# Exploring a minibinder for peptidyl-prolyl cis-trans isomerase

The target is a eukaryotic peptidyl-prolyl cis-trans isomerase.

Target sequence: MSRVFFDITQSGSSLGRIEFLLYDKVVPRTAKNFQQLCETKMYKNSKFHRVIKSFMIQGGDYTNHNGTGGRSIYGEKFNDENFDLKHDKPFLLSMANAGRNTNGSQFFITTVNTPHLNGKHVVFGEVTSGMDVVRKIEGTQTDRSDKPLADVIVSDCGNL

Starting binder sequence: MKEELSDDELLDVLQEELKEKIPVPDDFNKYARYFSEAMKVMRIINKRDPGNIEKMREVLREAGGDPEKIKEIRFKYEKQ

Modelled complex:
């Protein structure tokens, strides 16, 4: 299974590194998309543009940085691969979308169980290190639209 | 003697309603906005009338999964 990382900064200071294990055996297309976007540095300098305490942190819009953009390695969007994995614990990596079969590059990291998202979002990985970094991001101050007041930036990404 | 619910307990209330009573939007952006507004309004109700789960459910069901409607309800509560 593929392993990738994000290095996170906020206001010029490091928050630390998040490491992910990707579920290539269950969702090979979805896992490869995220792995390749990390390897080719597409997520570098992208931000966590939506943070909702007691739910998840969202990022991966490397074209528009506001939730309206991003692209997959396969083109603009790709189909939901399967829903075999469930949102049954915190620190899971899942695909954000704009409805069925609209996966691009945007993702979210859960901070609680989110079983009501099962069958709607493809789970494709988990955080294996840096859960404390995820909690720091989750706890950041946000505006009324859940955007961090100080940008939370992926300063580097890649293979482990 | 009534105590405020924790955020975890508020989350349980919301997730129970989302299971069967309130349709979950397929669009993640709409869902995330609804979830965020729902938690905010439940926190306000909880501070003003601690532990009033019945009122929280009433408000969530009134909005019916619509992020704009739950946002309007939040604004009403904030102005009180």
């Amino acid at each position: 299974m593929s392993r990738v990382f994000f290095d996170i900064t906020q206001s010029g200071s490091s928050l630390g590194r998040i490491e992910f294990l990707l579920y290539d055996k269950v969702v090979p297309r979805t896992a490869k998309n995220f792995q390749q976007l990390c390897e080719t540095k597409m997520y570098k300098n992208s931000k966590f543009h939506r943070v909702i305490k007691s739910f998840m942190i969202q990022g991966g819009d490397y074209t528009n940085h506001n939730g309206t953009g991003g692209r997959s390695i396969y083109g603009e969007k790709f189909n939901d691969e399967n829903f075999d994995l469930k949102h049954d614990k915190p620190f899971l990596l899942s695909m954000a979308n704009a409805g069925r079969n609209t996966n691009g590059s945007q993702f979210f990291i859960t901070t609680v169980n989110t079983p009501h998202l099962n069958g709607k979002h493809v789970v494709f990985g988990e955080v294996t290190s840096g859960m404390d970094v995820v909690r720091k991001i989750e706890g950041t101050q946000t505006d009324r639209s859940d955007k961090p007041l100080a940008d939370v930036i992926v300063s580097d990404c890649g293979n482990l | 003697m009534k105590e405020e619910l924790s955020d975890d307990e508020l989350l349980d209330v919301l997730q129970e309603e989302l299971k069967e009573k309130i349709p979950v939007p397929d669009d993640f952006n709409k869902y995330a906005r609804y979830f965020s507004e729902a938690m905010k309004v439940m926190r306000i109700i909880n501070k003003r009338d601690p532990g009033n789960i019945e009122k929280m459910r009433e408000v969530l069901r009134e909005a019916g999964g619509d992020p704009e409607k739950i946002k309007e309800i939040r604004f009403k509560y904030e102005k009180q």

All structures here are computer models, and the binding effects estimated from them have not been checked by experiment.

## Trial 1: R74D

With the starting binder as the reference, what does the charge reversal R74D in helix 4 do?

Prediction: Computed binding is essentially unchanged, so the reference stays. Binder R74 sits near the similarly positive target R144, whereas D74 forms a salt bridge with it. Binder E37 also pairs with that arginine, but binder K40 now lies close to it, and this repulsion may offset the gains.

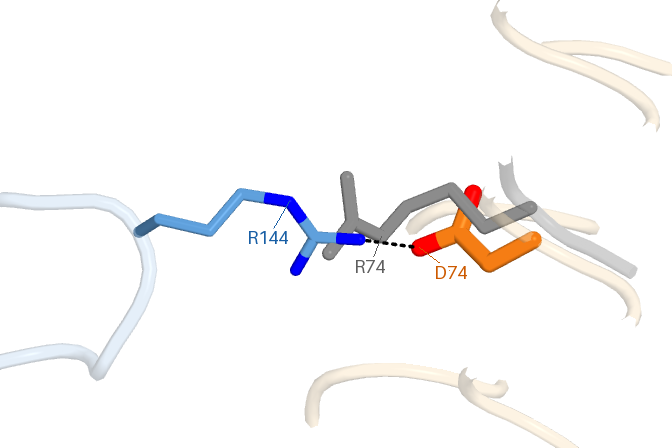
R74D is shown beside target R144, with the old side chain gray, the new one orange and the target blue. Each close-up shows one of several predicted models, with close polar atoms joined by dashes; the text follows the consensus of the predictions, so the two can differ.

## Trial 2: L11M, N29F and E78D

How does the binder fare with L11M in helix 1, N29F in helix 2 and E78D in helix 4?

Prediction: Predicted affinity falls sharply, and the set is dropped. In the reference, L11 rests against target V112, N29 hydrogen-bonds to target R50, and E78 pairs with target R144. The variant cannot be placed reliably on the target. A bulky ring replacing a polar amide could be responsible, but so could the other replacements.

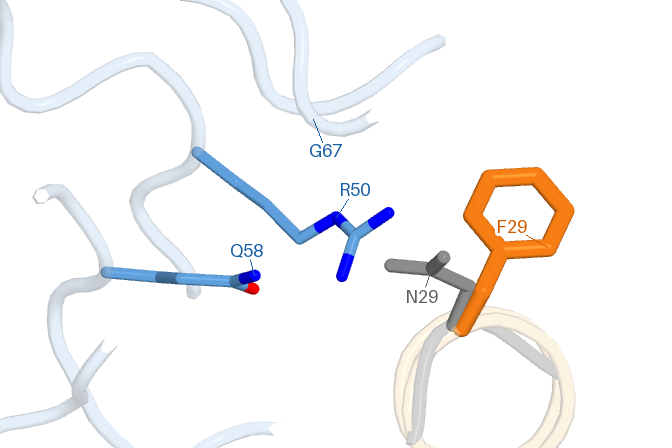
N29F is shown with target R50, Q58 and G67.

## Trial 3: N29A

What if N29A alone trims this helix 2 side chain to a methyl group?

Prediction: Modeled binding stays about level, and N29 is retained. Alanine gives up the hydrogen bond to target R50 and only grazes that residue, which suggests that the bond contributes little overall.

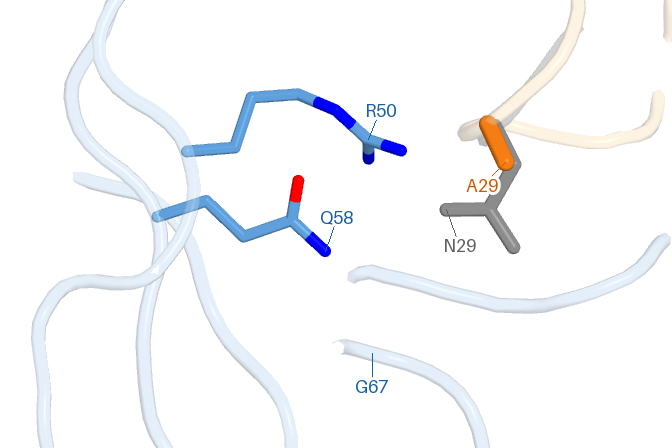
N29A appears alongside target R50, Q58 and G67.

## Trial 4: Y31F

Does removing a hydroxyl from helix 2 with Y31F make a difference?

Prediction: Predicted binding is improved, and this variant becomes the reference. Both rings lie against target F55, H116 and L117, but only tyrosine hydrogen-bonds to that histidine. Burying a hydroxyl means stripping water from it, and in this largely nonpolar patch the bond may not repay that cost.

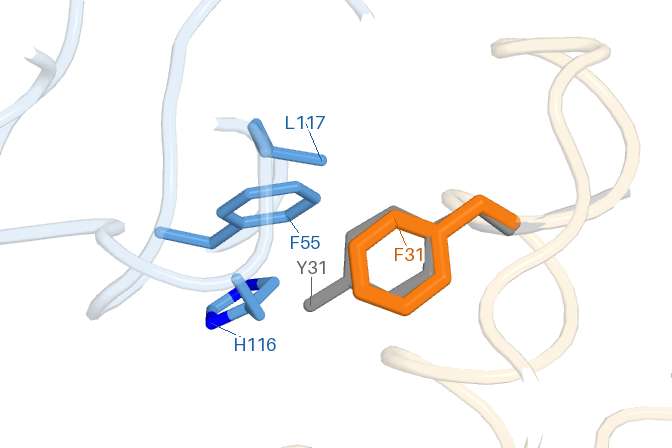
Y31F is shown among target F55, H116 and L117.

## Trial 5: D26E

What comes of lengthening an acidic side chain with D26E, in the loop before helix 2?

Prediction: The calculation has no clear preference, so D26 stays. Aspartate forms a salt bridge with target K120, while glutamate instead leans against target R100 and K120. The broader contact may make up for the lost ion pair.

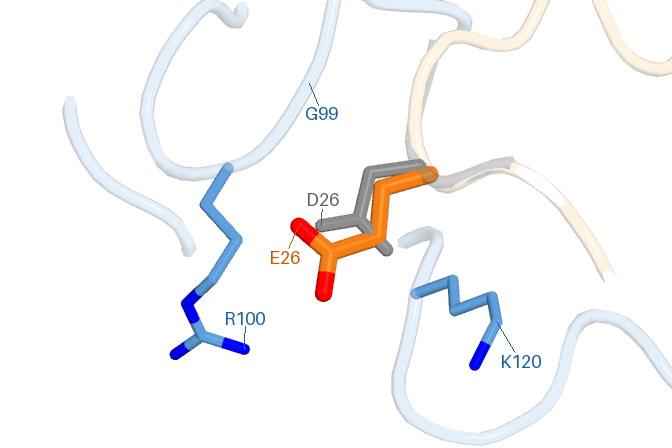
D26E appears with target G99, R100 and K120.

## Trial 6: D7E, V24I and K76E

How do D7E in helix 1, V24I in the loop and K76E in helix 4 work together?

Prediction: Expected affinity holds roughly steady, and none is kept. Binder I24 preserves valine's packing and backbone hydrogen bond with target K120 and also reaches target H116. Binder E7 brushes target S54, where D7 has no lasting contact, and position 76 engages the target in neither form. The small additions apparently count for little.

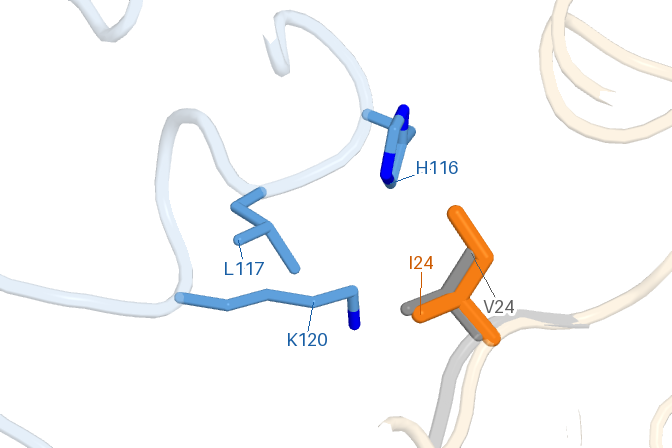
V24I is shown near target H116, L117 and K120.

## Trial 7: F28Y

What happens when F28Y adds a hydroxyl at the start of helix 2?

Prediction: This replacement is predicted to weaken binding greatly, so F28 stays. Phenylalanine fills a pocket formed by target F55, M56, Q58, A96, F108 and H121, while its backbone hydrogen-bonds to that of target N97. Tyrosine loses this bond and the contacts with target M56 and Q58, and binder D27 leaves target A98. The pocket probably lacks room for the hydroxyl, forcing the ring and nearby backbone to shift.

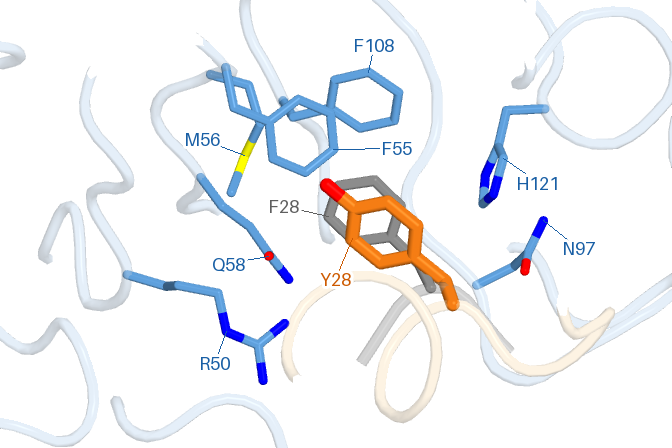
F28Y is shown with target R50, F55, M56, Q58, N97, F108 and H121.

## Trial 8: L18A, D26Q and F28P

What follows from combining L18A in helix 1, D26Q in the loop and F28P in helix 2?

Prediction: The calculation strongly disfavors the combination, and the reference stands. No dependable bound arrangement emerges, so the reasons are inferred. Alanine shortens the side chain resting on target H116, and glutamine removes the charge paired with target K120. Proline offers the pocket neither an aromatic ring nor a backbone NH.

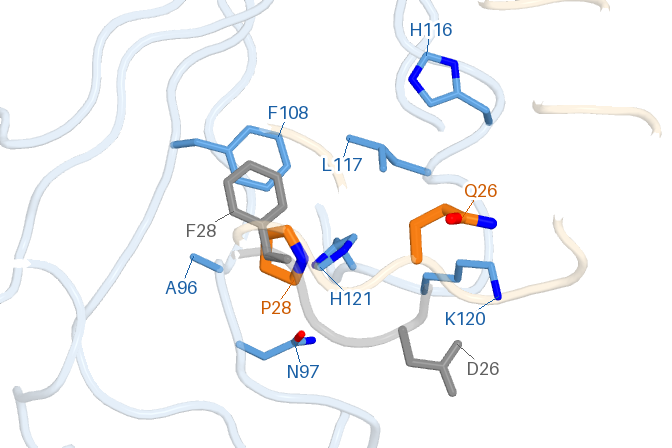
F28P and D26Q are overlaid on the reference pose, with target residues including N97, F108, K120 and H121.

## Trial 9: A32M

How does a longer hydrophobic side chain, A32M, fare in helix 2?

Prediction: Computed affinity falls steeply, and A32 remains. Alanine touches target R50, and methionine extends to target I52, F55 and M56 as well. However, binder F28 loses its packing against target F55, as do binder V24 against target K120 and binder D27 against target A98. Methionine seems to wedge the binder out of position, at a cost that a new hydrogen bond from binder D7 to target S54 does not cover.

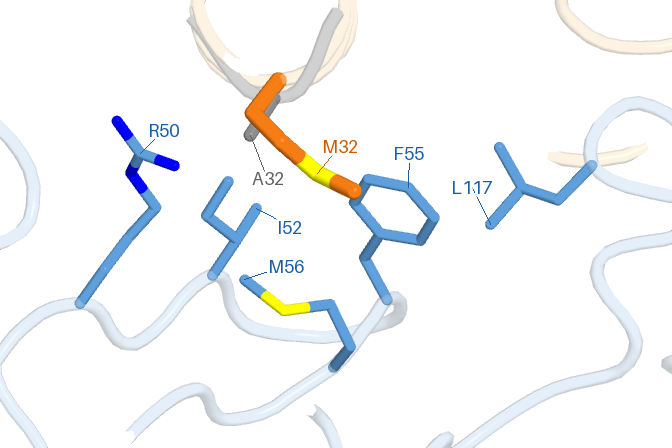
A32M appears among target R50, I52, F55, M56 and L117.

## Trial 10: D27V, F28N and K40Q

What is the effect of D27V in the loop with F28N and K40Q in helix 2?

Prediction: These replacements are expected to hurt binding severely and are discarded. In the reference, D27 meets target A98, F28 occupies the pocket, and K40 bonds to the target R144 backbone and pairs with target D146. The variant's placement is uncertain. Small, polar asparagine is a plausible misfit for the pocket, though its effect is not isolated.

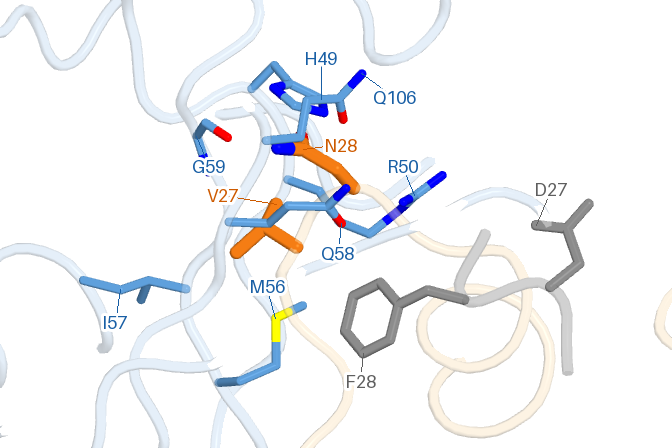
F28N and D27V are superimposed on the reference pose, with target residues including R50, M56 and Q58.

## Trial 11: L11I, N29T and A32Q

Where does L11I in helix 1 lead when joined by N29T and A32Q in helix 2?

Prediction: Predicted binding is reduced, leaving the reference in place. Binder position 11 moves from target V112 to S54, and T29 lacks the hydrogen bonds that N29 makes to target R50 and Q58 in this reference. Binder Q32 takes over those bonds and reaches target I52 and F55. Meanwhile binder F28 trades target F55 and M56 for L117, and binder D27 leaves target A98. The resemblance to A32M suggests crowding, although the other replacements may contribute.

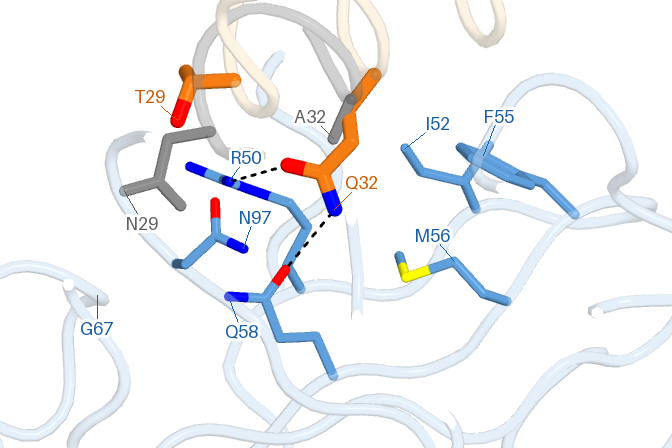
A32Q and N29T are shown with target residues including R50, I52, F55 and Q58.

## Trial 12: D8K

Does reversing a charge in helix 1 with D8K matter?

Prediction: Binding is expected to be about the same, and D8 is retained. Neither side chain makes a lasting contact with the target, which probably explains the indifference.

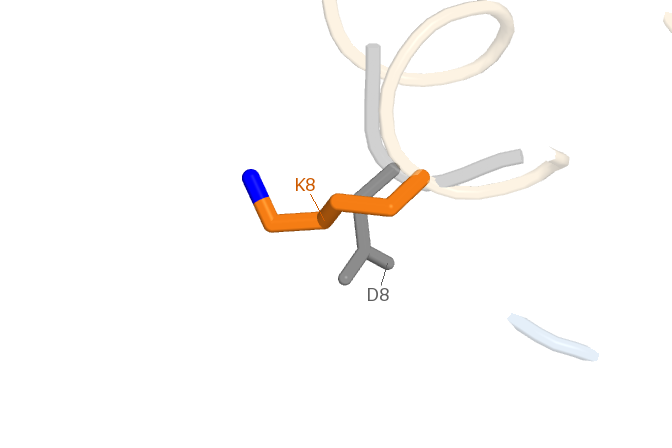
D8K is shown with no target residue near enough to draw.

## Trial 13: D7E, N29D and F75E

What results from D7E in helix 1, N29D in helix 2 and F75E in helix 4?

Prediction: Predicted affinity rises, and all three join Y31F in the new reference. Binder D29 exchanges asparagine's hydrogen bonds to target R50 and Q58 for a salt bridge with the arginine. Binder E7, unlike the shorter D7, rests against target S54 and hydrogen-bonds to it. Position 75 has no stable target contact before or after. The salt bridge is an attractive explanation, since D7E also appears in the neutral trial 6, but no replacement here is tested alone.

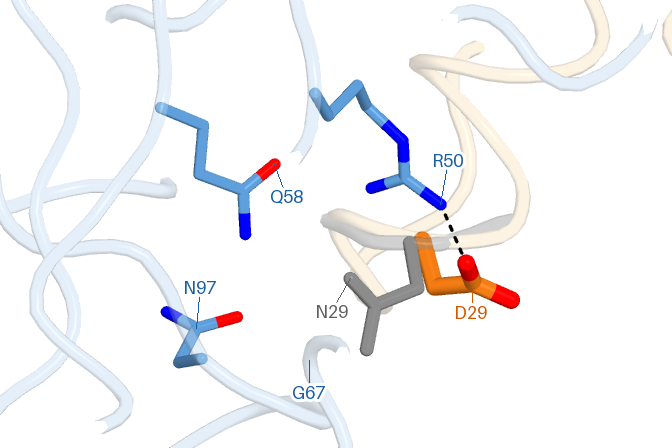
N29D appears with target R50, Q58, G67 and N97.

## Trial 14: F35L

What does exchanging an aromatic side chain for an aliphatic one, F35L, do in helix 2?

Prediction: The replacement is predicted to weaken binding, so F35 stays. Both residues touch target F55, so the contacts alone do not explain the loss. A broad, flat ring may simply fit that aromatic partner better.

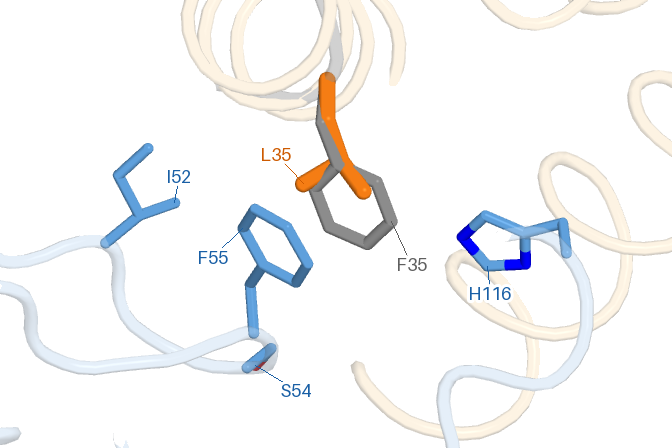
F35L is shown near target I52, S54, F55 and H116.

## Trial 15: L11I, P25A and F28Q

How does the binder respond to L11I in helix 1, P25A in the loop and F28Q in helix 2?

Prediction: Modeled binding is greatly reduced, and the set is rejected. In the reference, L11 contacts target V112, P25 skims target K120, and F28 sits in the pocket. The variant yields no trustworthy bound structure. Glutamine probably substitutes poorly for the buried ring, and losing proline may also loosen the loop.

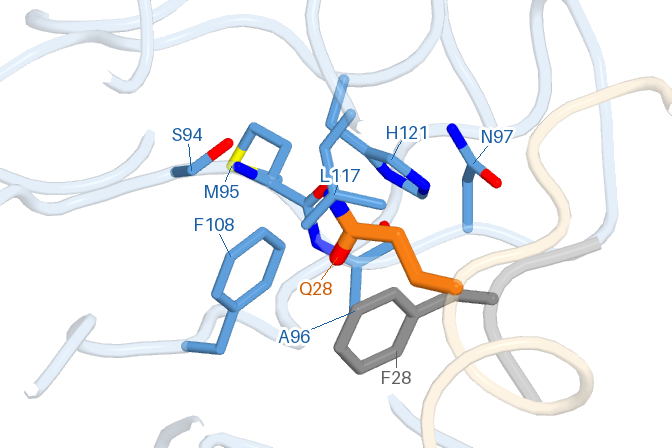
F28Q is laid over the reference pose, with target residues including A96, N97, F108 and H121.

## Trial 16: Q15N, F35I and K40D

What happens with Q15N in helix 1 plus F35I and K40D in helix 2?

Prediction: The trio is disfavored by the calculation and is not kept. Binder N15 still touches target H116 and gains a backbone hydrogen bond with it, but loses glutamine's bond to the target N113 backbone. Binder I35 keeps contact with target F55 without a ring. Binder D40 loses lysine's links to target R144 and D146, plausibly because it is shorter and negative. Any of these could contribute.

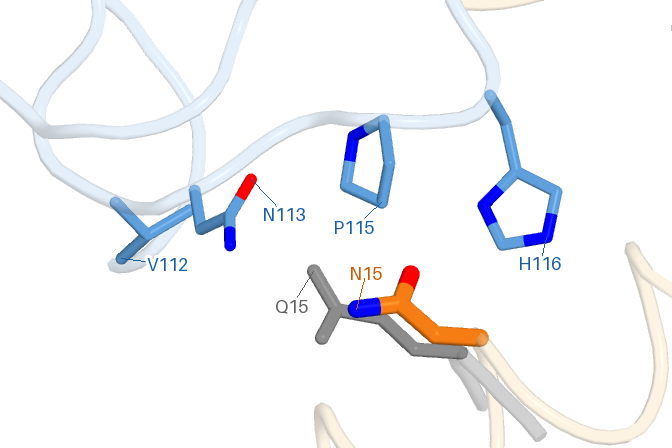
Q15N appears beside target V112, N113, P115 and H116.

## What this target wants from a binder

The best design by prediction comes from trial 13 and carries D7E, N29D, Y31F and F75E. Its interface is modeled with confidence.

Final binder sequence: MKEELSEDELLDVLQEELKEKIPVPDDFDKFARYFSEAMKVMRIINKRDPGNIEKMREVLREAGGDPEKIKEIREKYEKQ

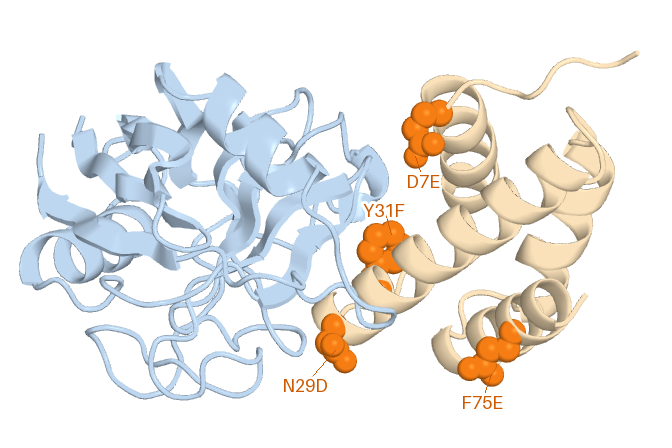
The final complex shows the target in pale blue and the binder in pale orange, with side chains that differ from the start as orange spheres.

The predictions favor a core of binder phenylalanines: F28 in the pocket, F31 against target F55, H116 and L117, and F35 against target F55. They prefer a small alanine at binder position 32, apparently because it lets F28 seat fully.

Around this core, the favored design pairs binder D29 with target R50 and binder E7 with target S54, although their benefit is seen only together and with F75E. It also keeps nonpolar L11 and L18, hydrogen-bonding Q15, and the salt bridges of K40 and E78, none tested individually. Single replacements at binder positions 8, 26 and 74 make little computed difference.

The predictions argue against hydroxyls on the rings at binder positions 28 and 31, an aliphatic residue at 35, and bulk at 32. Above all, they favor preserving F28, since every tested variant lacking it suffers a large loss of predicted affinity.